# Minibinder mutations against a Phascolarctobacterium macro domain-containing protein

The target was a macro domain-containing protein from Phascolarctobacterium.

Target sequence: MEYLVIKNNITEIKCDAVVNSANQHLIKGSGICKSIYESAGEAELDKYLECADGLVEGECIATPGFNLPAKYIFHVLTPKYYIKNDINIEKFSQCYASILQAAEYYRCETIAIPCIGTGHHGWPLDLSSNIAIDTLYWIINADESRFSFLKQVIFSCPDWQHYLTYKGLINSRKL

Starting binder sequence: MEELKERLVEESKERAKELVKDYKDPKVKGGKAYEVNGKYYVIMLPLYGEKSKATLILFTYKIDGDDVRLLEPKIMER

Predicted starting complex, target first:
Amino acid sequence: MEYLVIKNNITEIKCDAVVNSANQHLIKGSGICKSIYESAGEAELDKYLECADGLVEGECIATPGFNLPAKYIFHVLTPKYYIKNDINIEKFSQCYASILQAAEYYRCETIAIPCIGTGHHGWPLDLSSNIAIDTLYWIINADESRFSFLKQVIFSCPDWQHYLTYKGLINSRKL
Amino acid sequence: MEELKERLVEESKERAKELVKDYKDPKVKGGKAYEVNGKYYVIMLPLYGEKSKATLILFTYKIDGDDVRLLEPKIMER
């Protein structure tokens, strides 16, 4: 398995699937979601998703990429970091499990994942990056044959702080 | 602090065996403790078995001074 960290616009990456940090209602939002909707086609996405019931935290739903160079968009709802009477780490980790389940189902060779959780959802960068990389690694390596098509996971980072954090973790884990 | 994390990881590995007793020859490779807002340790354990499915088990421990309390464990199966 190859892990790449890049500082590129995720909407421009040619790959089998890109991950959208979606909202609960599966509509055009802000940040990465806005960029994905505008580049893929808001009208096409809205029509495709018109009968969907929305997302639950940690769940993933796939759509065509439409006008993106990616074949698919994996829409994932990230939990907020807020730790009231429960720990959201399980639901956050579930996002990556759901992404990998979709990648297996669609026989993806290359997927691109944004730096999930550090924006509007309030996750500390050090915590979210460690969970992201640990969860992906553990699920992929649990059964070497399960992900026979998946060759490359790309982390698409919005700035140098995220890039250096993700890159540093990939290097320190010798991935 | 590091002693507590290591102890909780080992204790969580033993607890995990009971939760997945139906797995054929389950194995733990890795595992990590995450400190959350100074009040919790979350132990995330990858559990491997012959059935080719990944299982991640989360043990959440609430830290209140010297008191360490295990909350309800959570299992993620694939």
């Amino acid at each position: 398995m190859e892990y790449l960290v890049i500082k590129n616009n995720i909407t421009e990456i040619k790959c089998d699937a890109v991950v959208n940090s979606a909202n609960q209602h599966l509509i055009k939002g802000s940040g990465i979601c806005k960029s994905i909707y505008e580049s893929a086609g808001e009208a096409e996405l809205d029509k495709y998703l018109e009968c969907a019931d929305g997302l639950v935290e940690g769940e993933c739903i796939a759509t065509p990429g439409f006008n993106l160079p990616a074949k698919y968009i994996f829409h994932v709802l990230t939990p907020k970091y807020y730790i009231k009477n429960d720990i959201n780490i399980e639901k956050f980790s579930q996002c990556y499990a759901s992404i990998l389940q979709a990648a297996e189902y669609y026989r993806c060779e290359t997927i691109a994942i944004p730096c999930i959780g550090t924006g509007h959802h309030g996750w500390p960068l050090d915590l979210s990056s460690n969970i992201a990389i640990d969860t992906l690694y553990w699920i992929i390596n649990a059964d070497e044959s399960r992900f026979s098509f998946l060759k490359q996971v790309i982390f698409s980072c919005p700035d140098w702080q995220h890039y250096l954090t993700y890159k540093g973790l990939i290097n320190s884990r010798k991935l | 602090m590091e002693e507590l994390k290591e102890r909780l990881v080992e204790e969580s590995k033993e607890r995990a065996k009971e939760l997945v007793k139906d797995y054929k020859d389950p194995k733990v490779k890795g595992g990590k403790a995450y400190e959350v807002n100074g009040k919790y340790y979350v132990i995330m354990l990858p559990l491997y078995g012959e059935k080719s499915k990944a299982t991640l088990i989360l043990f959440t421990y609430k830290i209140d001074g010297d008191d360490v309390r295990l909350l309800e464990p959570k299992i993620m199966e694939r």

All structures and outcomes described here were predicted by computation, and none was measured in an experiment.

1. The first variant changed binder V to I at position 36, M to Y at 44 and K to H at 74. Of the two, this variant and its parent (the starting design), the parent was by far the better predicted binder. The original residues lay on separate strands, with V36 against target Y81 and I83, M44 against target W138, and K74 against target E90. The variant could not be placed reliably, leaving the responsible mutation unknown, and it was dropped.

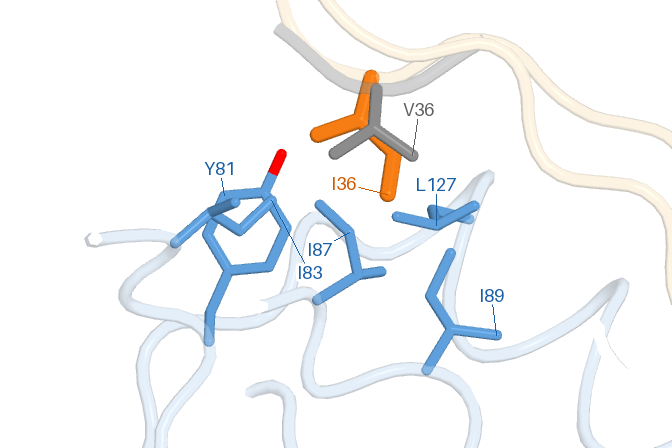
V to I at position 36, overlaid on the parent's pose, with the old side chain gray, the new one orange and target Y81, I83, I87, I89 and L127 blue. Dashes in these pictures mark polar contacts in a single prediction; the description keeps to bonds found in a majority of the models.

2. With the parent as the baseline, V to R at position 36 and K to M at 74 sharply lowered predicted affinity. Again no dependable binding arrangement emerged. A charge beside target Y81 and I83 may have been costly, as may the loss of one near target E90, but the effects were not separated. Neither mutation was kept.

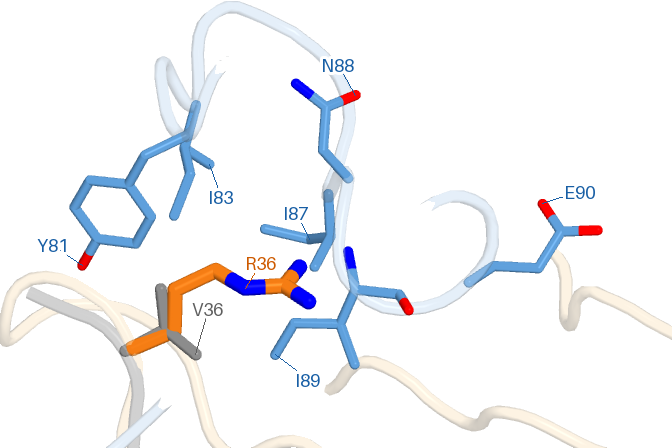
V to R at position 36, overlaid on the parent's pose, near target Y81, I83 and I89.

3. The variant with T to V at position 60, M to R at 76 and R to Q at 78 lost predicted binding strength against the parent. Binder M76 had rested on target E90, S93 and Q94, whereas arginine contacted only E90, forming a salt bridge. Binder Q78 lay against target A97 and I139 and made a backbone hydrogen bond to R146. Binder V60 only grazed target I87, and binder L56 lost contact with target W138. Lost packing may have outweighed the new salt bridge, and the parent stayed.

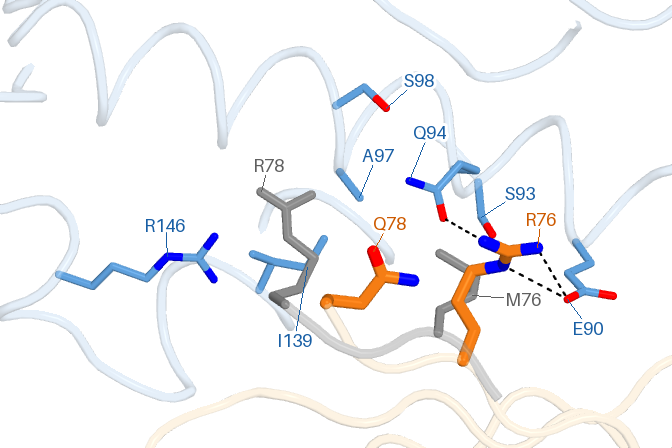
M to R at position 76 and R to Q at 78, with target E90, S93, Q94, A97 and R146.

4. When L to M at position 47 was introduced, predicted binding held about steady. Neither side chain at this loop position touched the target consistently. Binder N37 and Y40 gained hydrogen bonds to target Y82 and the N85 backbone, respectively, without evident benefit. The mutation was not kept.

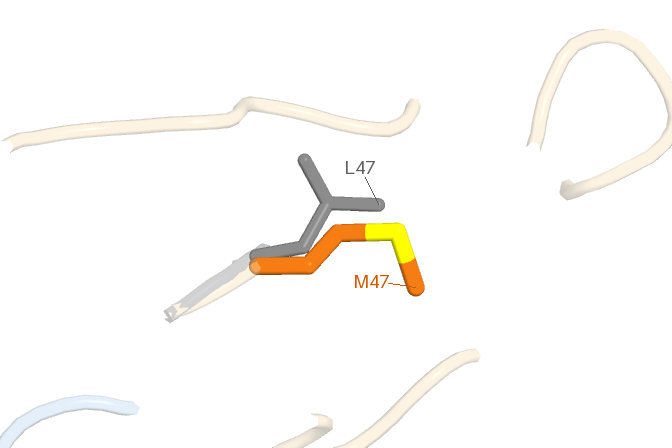
L to M at position 47, with no target residue close enough to show.

5. Between the parent and the variant with K to Y at position 32, the parent was predicted to bind far better. On the binder's first strand, K32 had formed a salt bridge with target D134, hydrogen-bonded to N130 and leaned on W138, despite the nearby positive charge of target R173. The variant gave no trustworthy pose and was discarded. A bulky, neutral tyrosine cannot form the salt bridge, which plausibly explained the loss.

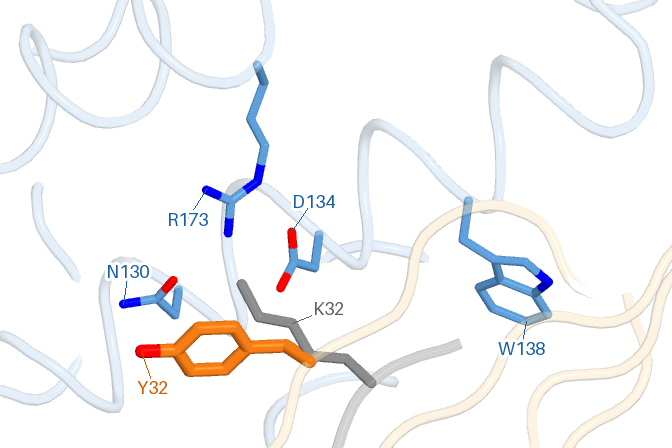
K to Y at position 32, with target N130, D134, W138 and R173.

6. Relative to the parent, V to I at position 36, K to N at 74 and R to Q at 78 lowered predicted affinity. Binder I36 added target I89 and L127 to its contacts, while binder Q78 exchanged target Q101 and R146 for A97 and I139. Binder N74 still touched target E90 but offered no complementary charge. That may have mattered, although no mutation was isolated. The parent was retained.

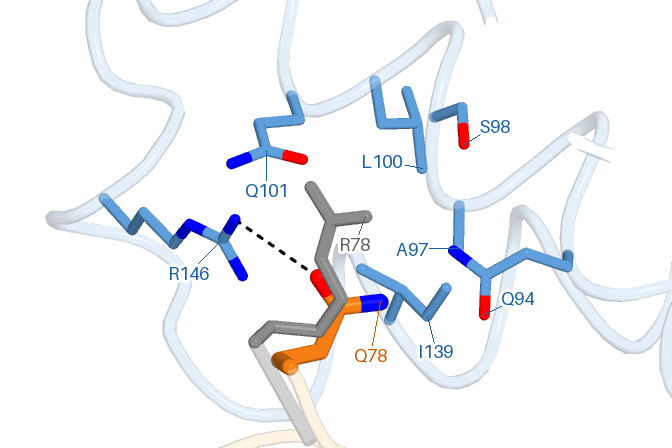
R to Q at position 78, with target A97, Q101, I139 and R146.

7. The variant with Y to V at position 48 and M to I at 76 roughly kept the parent's predicted strength. Binder loop residue Y48 had covered target N141 and A142, while valine only brushed A142. Binder I76 held on to target S93 and Q94 but lost E90. A new salt bridge from binder R78 to target D143 may have compensated, or the lost contacts may have mattered little. The parent stayed unchanged.

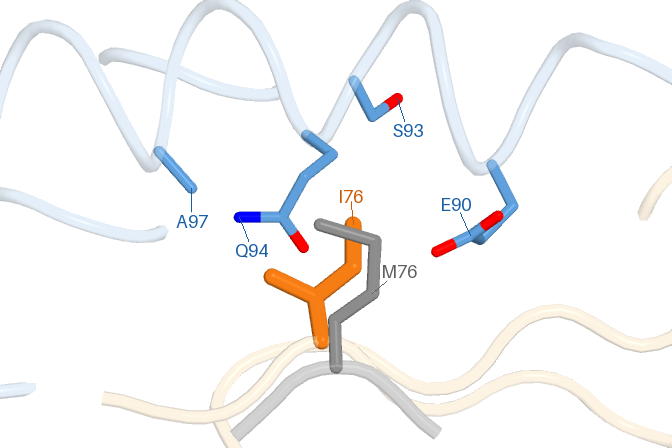
M to I at position 76, with target E90, S93, Q94 and A97.

8. When R to S at position 78 was introduced, predicted binding improved. The binder's terminal arginine had pressed against target Q101 and R146, bringing two positive charges together. Serine made backbone hydrogen bonds to both residues and touched target I139. Reduced repulsion and an easier fit probably helped, even though binder K53 now approached target R146. This variant became the parent.

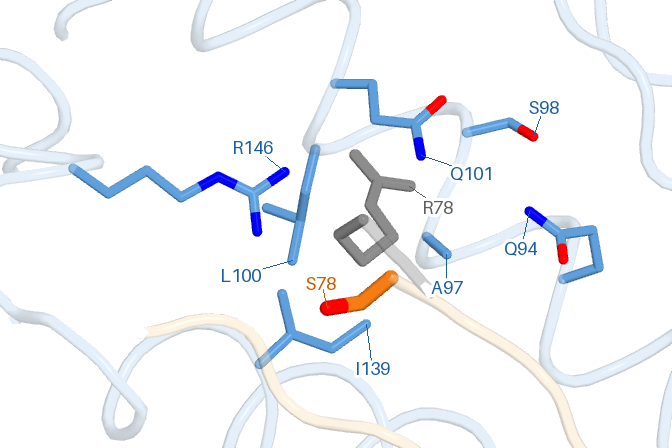
R to S at position 78, with target Q101, I139 and R146.

9. Of the new parent and the variant with S to W at position 78, the better predicted binder was the parent. Tryptophan hydrogen-bonded to target Q94, lay against A97 and I139 and kept the backbone bond to R146, but lost the one to Q101. Binder K74 gained a salt bridge to target E90, while binder S52 and K53 lost contact with target D143 and R146, respectively. The large ring may have disturbed the local fit, and serine stayed.

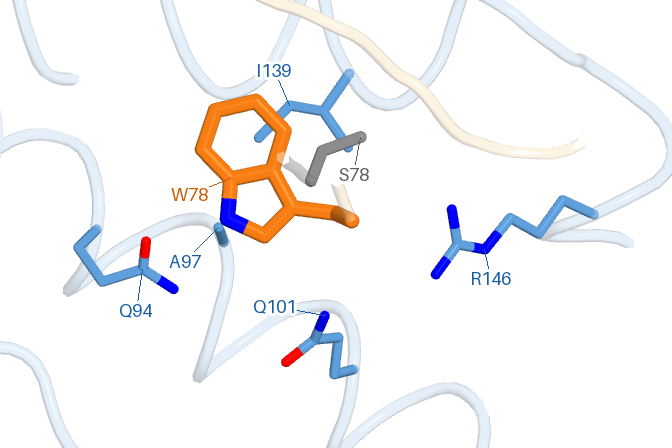
S to W at position 78, with target Q94, A97, Q101, I139 and R146.

10. Against the same baseline, S to I at position 78 lowered predicted affinity. Isoleucine touched target A97 but gave up the backbone hydrogen bonds to Q101 and R146 and the contact with I139. Binder N37 and Y40 also parted from target I83. The terminus seemed to suit a small polar residue better than a branched hydrophobic one, and serine was retained.

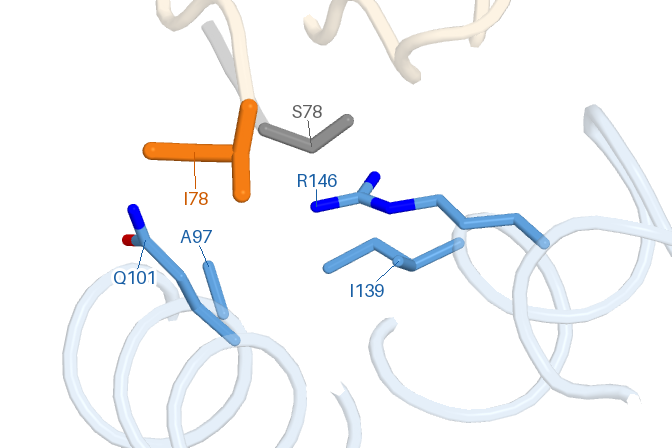
S to I at position 78, with target A97, Q101, I139 and R146.

11. The variant with M to I at position 44 and L to F at 58 gained predicted strength over the parent. Binder I44 sat against target W138, as methionine had. On the binder's third strand, F58 kept leucine's contacts with target I89 and E90 and also reached S93. The ring may have covered this helix more fully, though the two mutations were not tested separately. Both were carried forward.

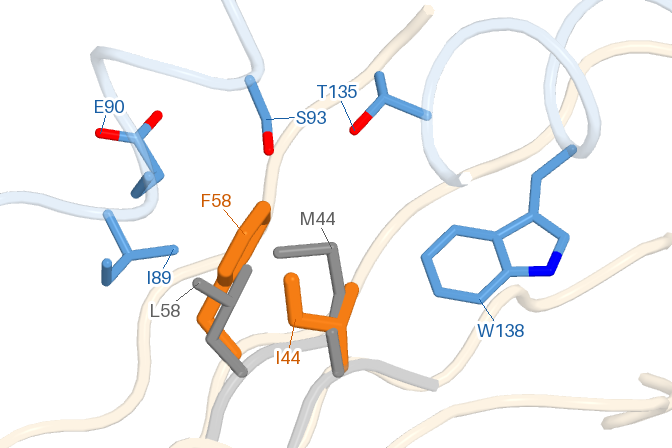
M to I at position 44 and L to F at 58, with target I89, E90, S93 and W138.

12. When K to R at position 32, I to V at 43 and Y to V at 48 were introduced, predicted binding improved. Like lysine, binder R32 formed a salt bridge with target D134 and lay against W138, near R173. Binder position 43 had no lasting target contact before or after, and position 48 lost its contact with target A142. These contacts did not explain the gain. The variant became the parent.

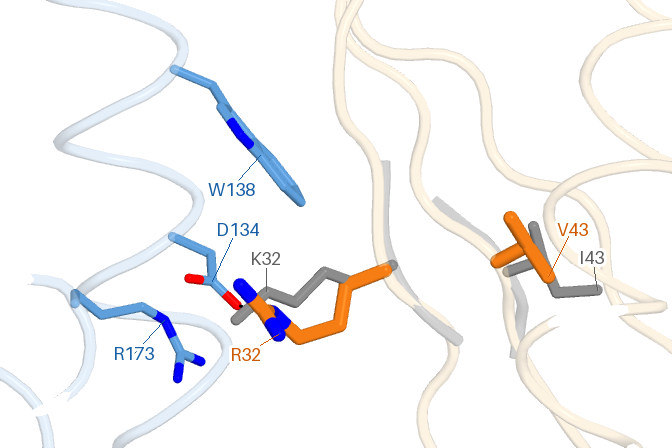
K to R at position 32 and I to V at 43, with target D134, W138 and R173.

13. Of the parent and the variant with E to D at position 50, neither was clearly the better predicted binder. The mutation preserved the charge of a loop residue that made no stable target contact in either form. It was not adopted.

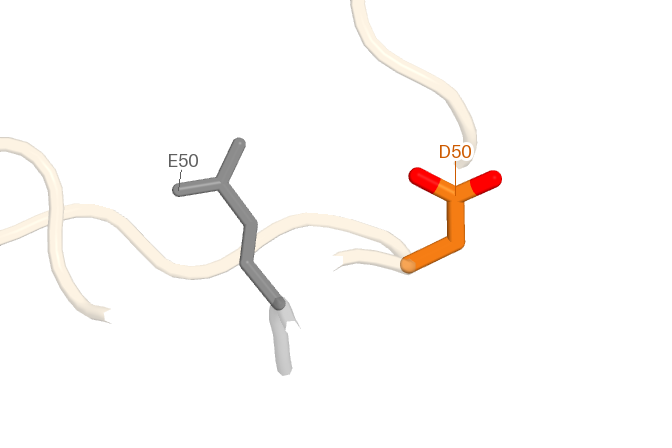
E to D at position 50, with the parent overlaid on the variant's pose and no target residue close enough to show.

14. Compared with the parent, V to L at position 36 and F to L at 58 lowered predicted affinity. Binder L36 still met target I89 and L127 but traded Y81 for I87. Binder L58 no longer reached target S93, and binder M76 lost target A97, although binder N37 gained target I83. The result fitted a benefit from phenylalanine without isolating it. Neither mutation was kept.

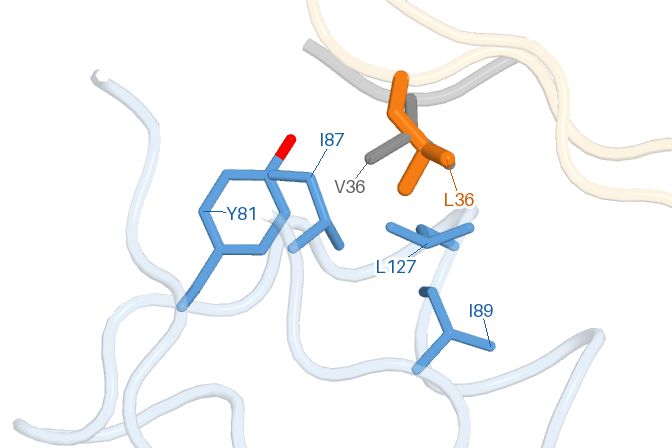
V to L at position 36, with target Y81, I87, I89 and L127.

15. The variant with E to F at position 50 and S to W at 78 lost predicted strength against the parent. Binder position 50 still made no consistent target contact. Binder W78 kept the backbone hydrogen bond to target R146 and added packing against I139, R146 and F147. Tryptophan was the likelier cause, since it had also been unfavorable alone in variant 9. The parent stayed.

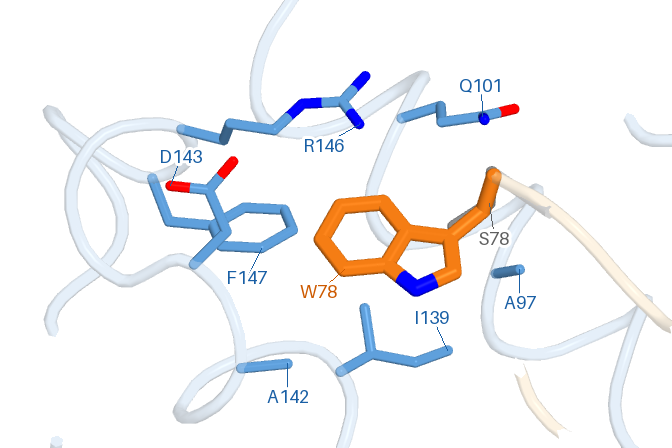
S to W at position 78, with target I139, R146 and F147.

The best design overall was variant 12, which had a confidently modelled interface and was predicted to bind far better than the start. It carried K to R at position 32, I to V at 43, M to I at 44, Y to V at 48, L to F at 58 and R to S at 78.

Final binder sequence: MEELKERLVEESKERAKELVKDYKDPKVKGGRAYEVNGKYYVVILPLVGEKSKATLIFFTYKIDGDDVRLLEPKIMES

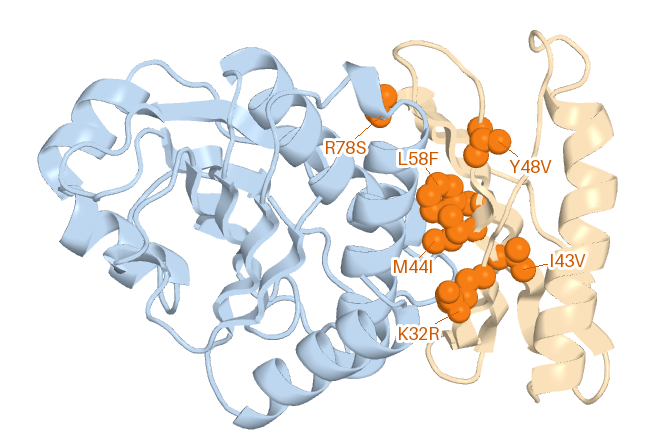
The final complex, with the target pale blue, the binder pale orange and the side chains that differ from the start as orange spheres.

Against this target, the predictions favored a largely hydrophobic face of strands with a few polar contacts. Binder Y34, V36, Y40 and V42 together covered target Y81, I87, I89, L127 and I131, and binder I44 and P46 met target W138. Binder F58, K74 and M76 lay along the target helix from I89 to A97. The preferred residues included a positive side chain at binder position 32, paired with target D134, and a small, uncharged one at position 78, beside target R146.

The predictions disfavored tyrosine at binder position 32 and arginine, tryptophan or isoleucine at 78. Larger residues at 36, loss of lysine at 74 and arginine at 76 were also suspect, though seen only alongside other mutations. Conservative changes at loop positions 47 and 50 made little difference, and extra contacts did not by themselves mean stronger predicted binding.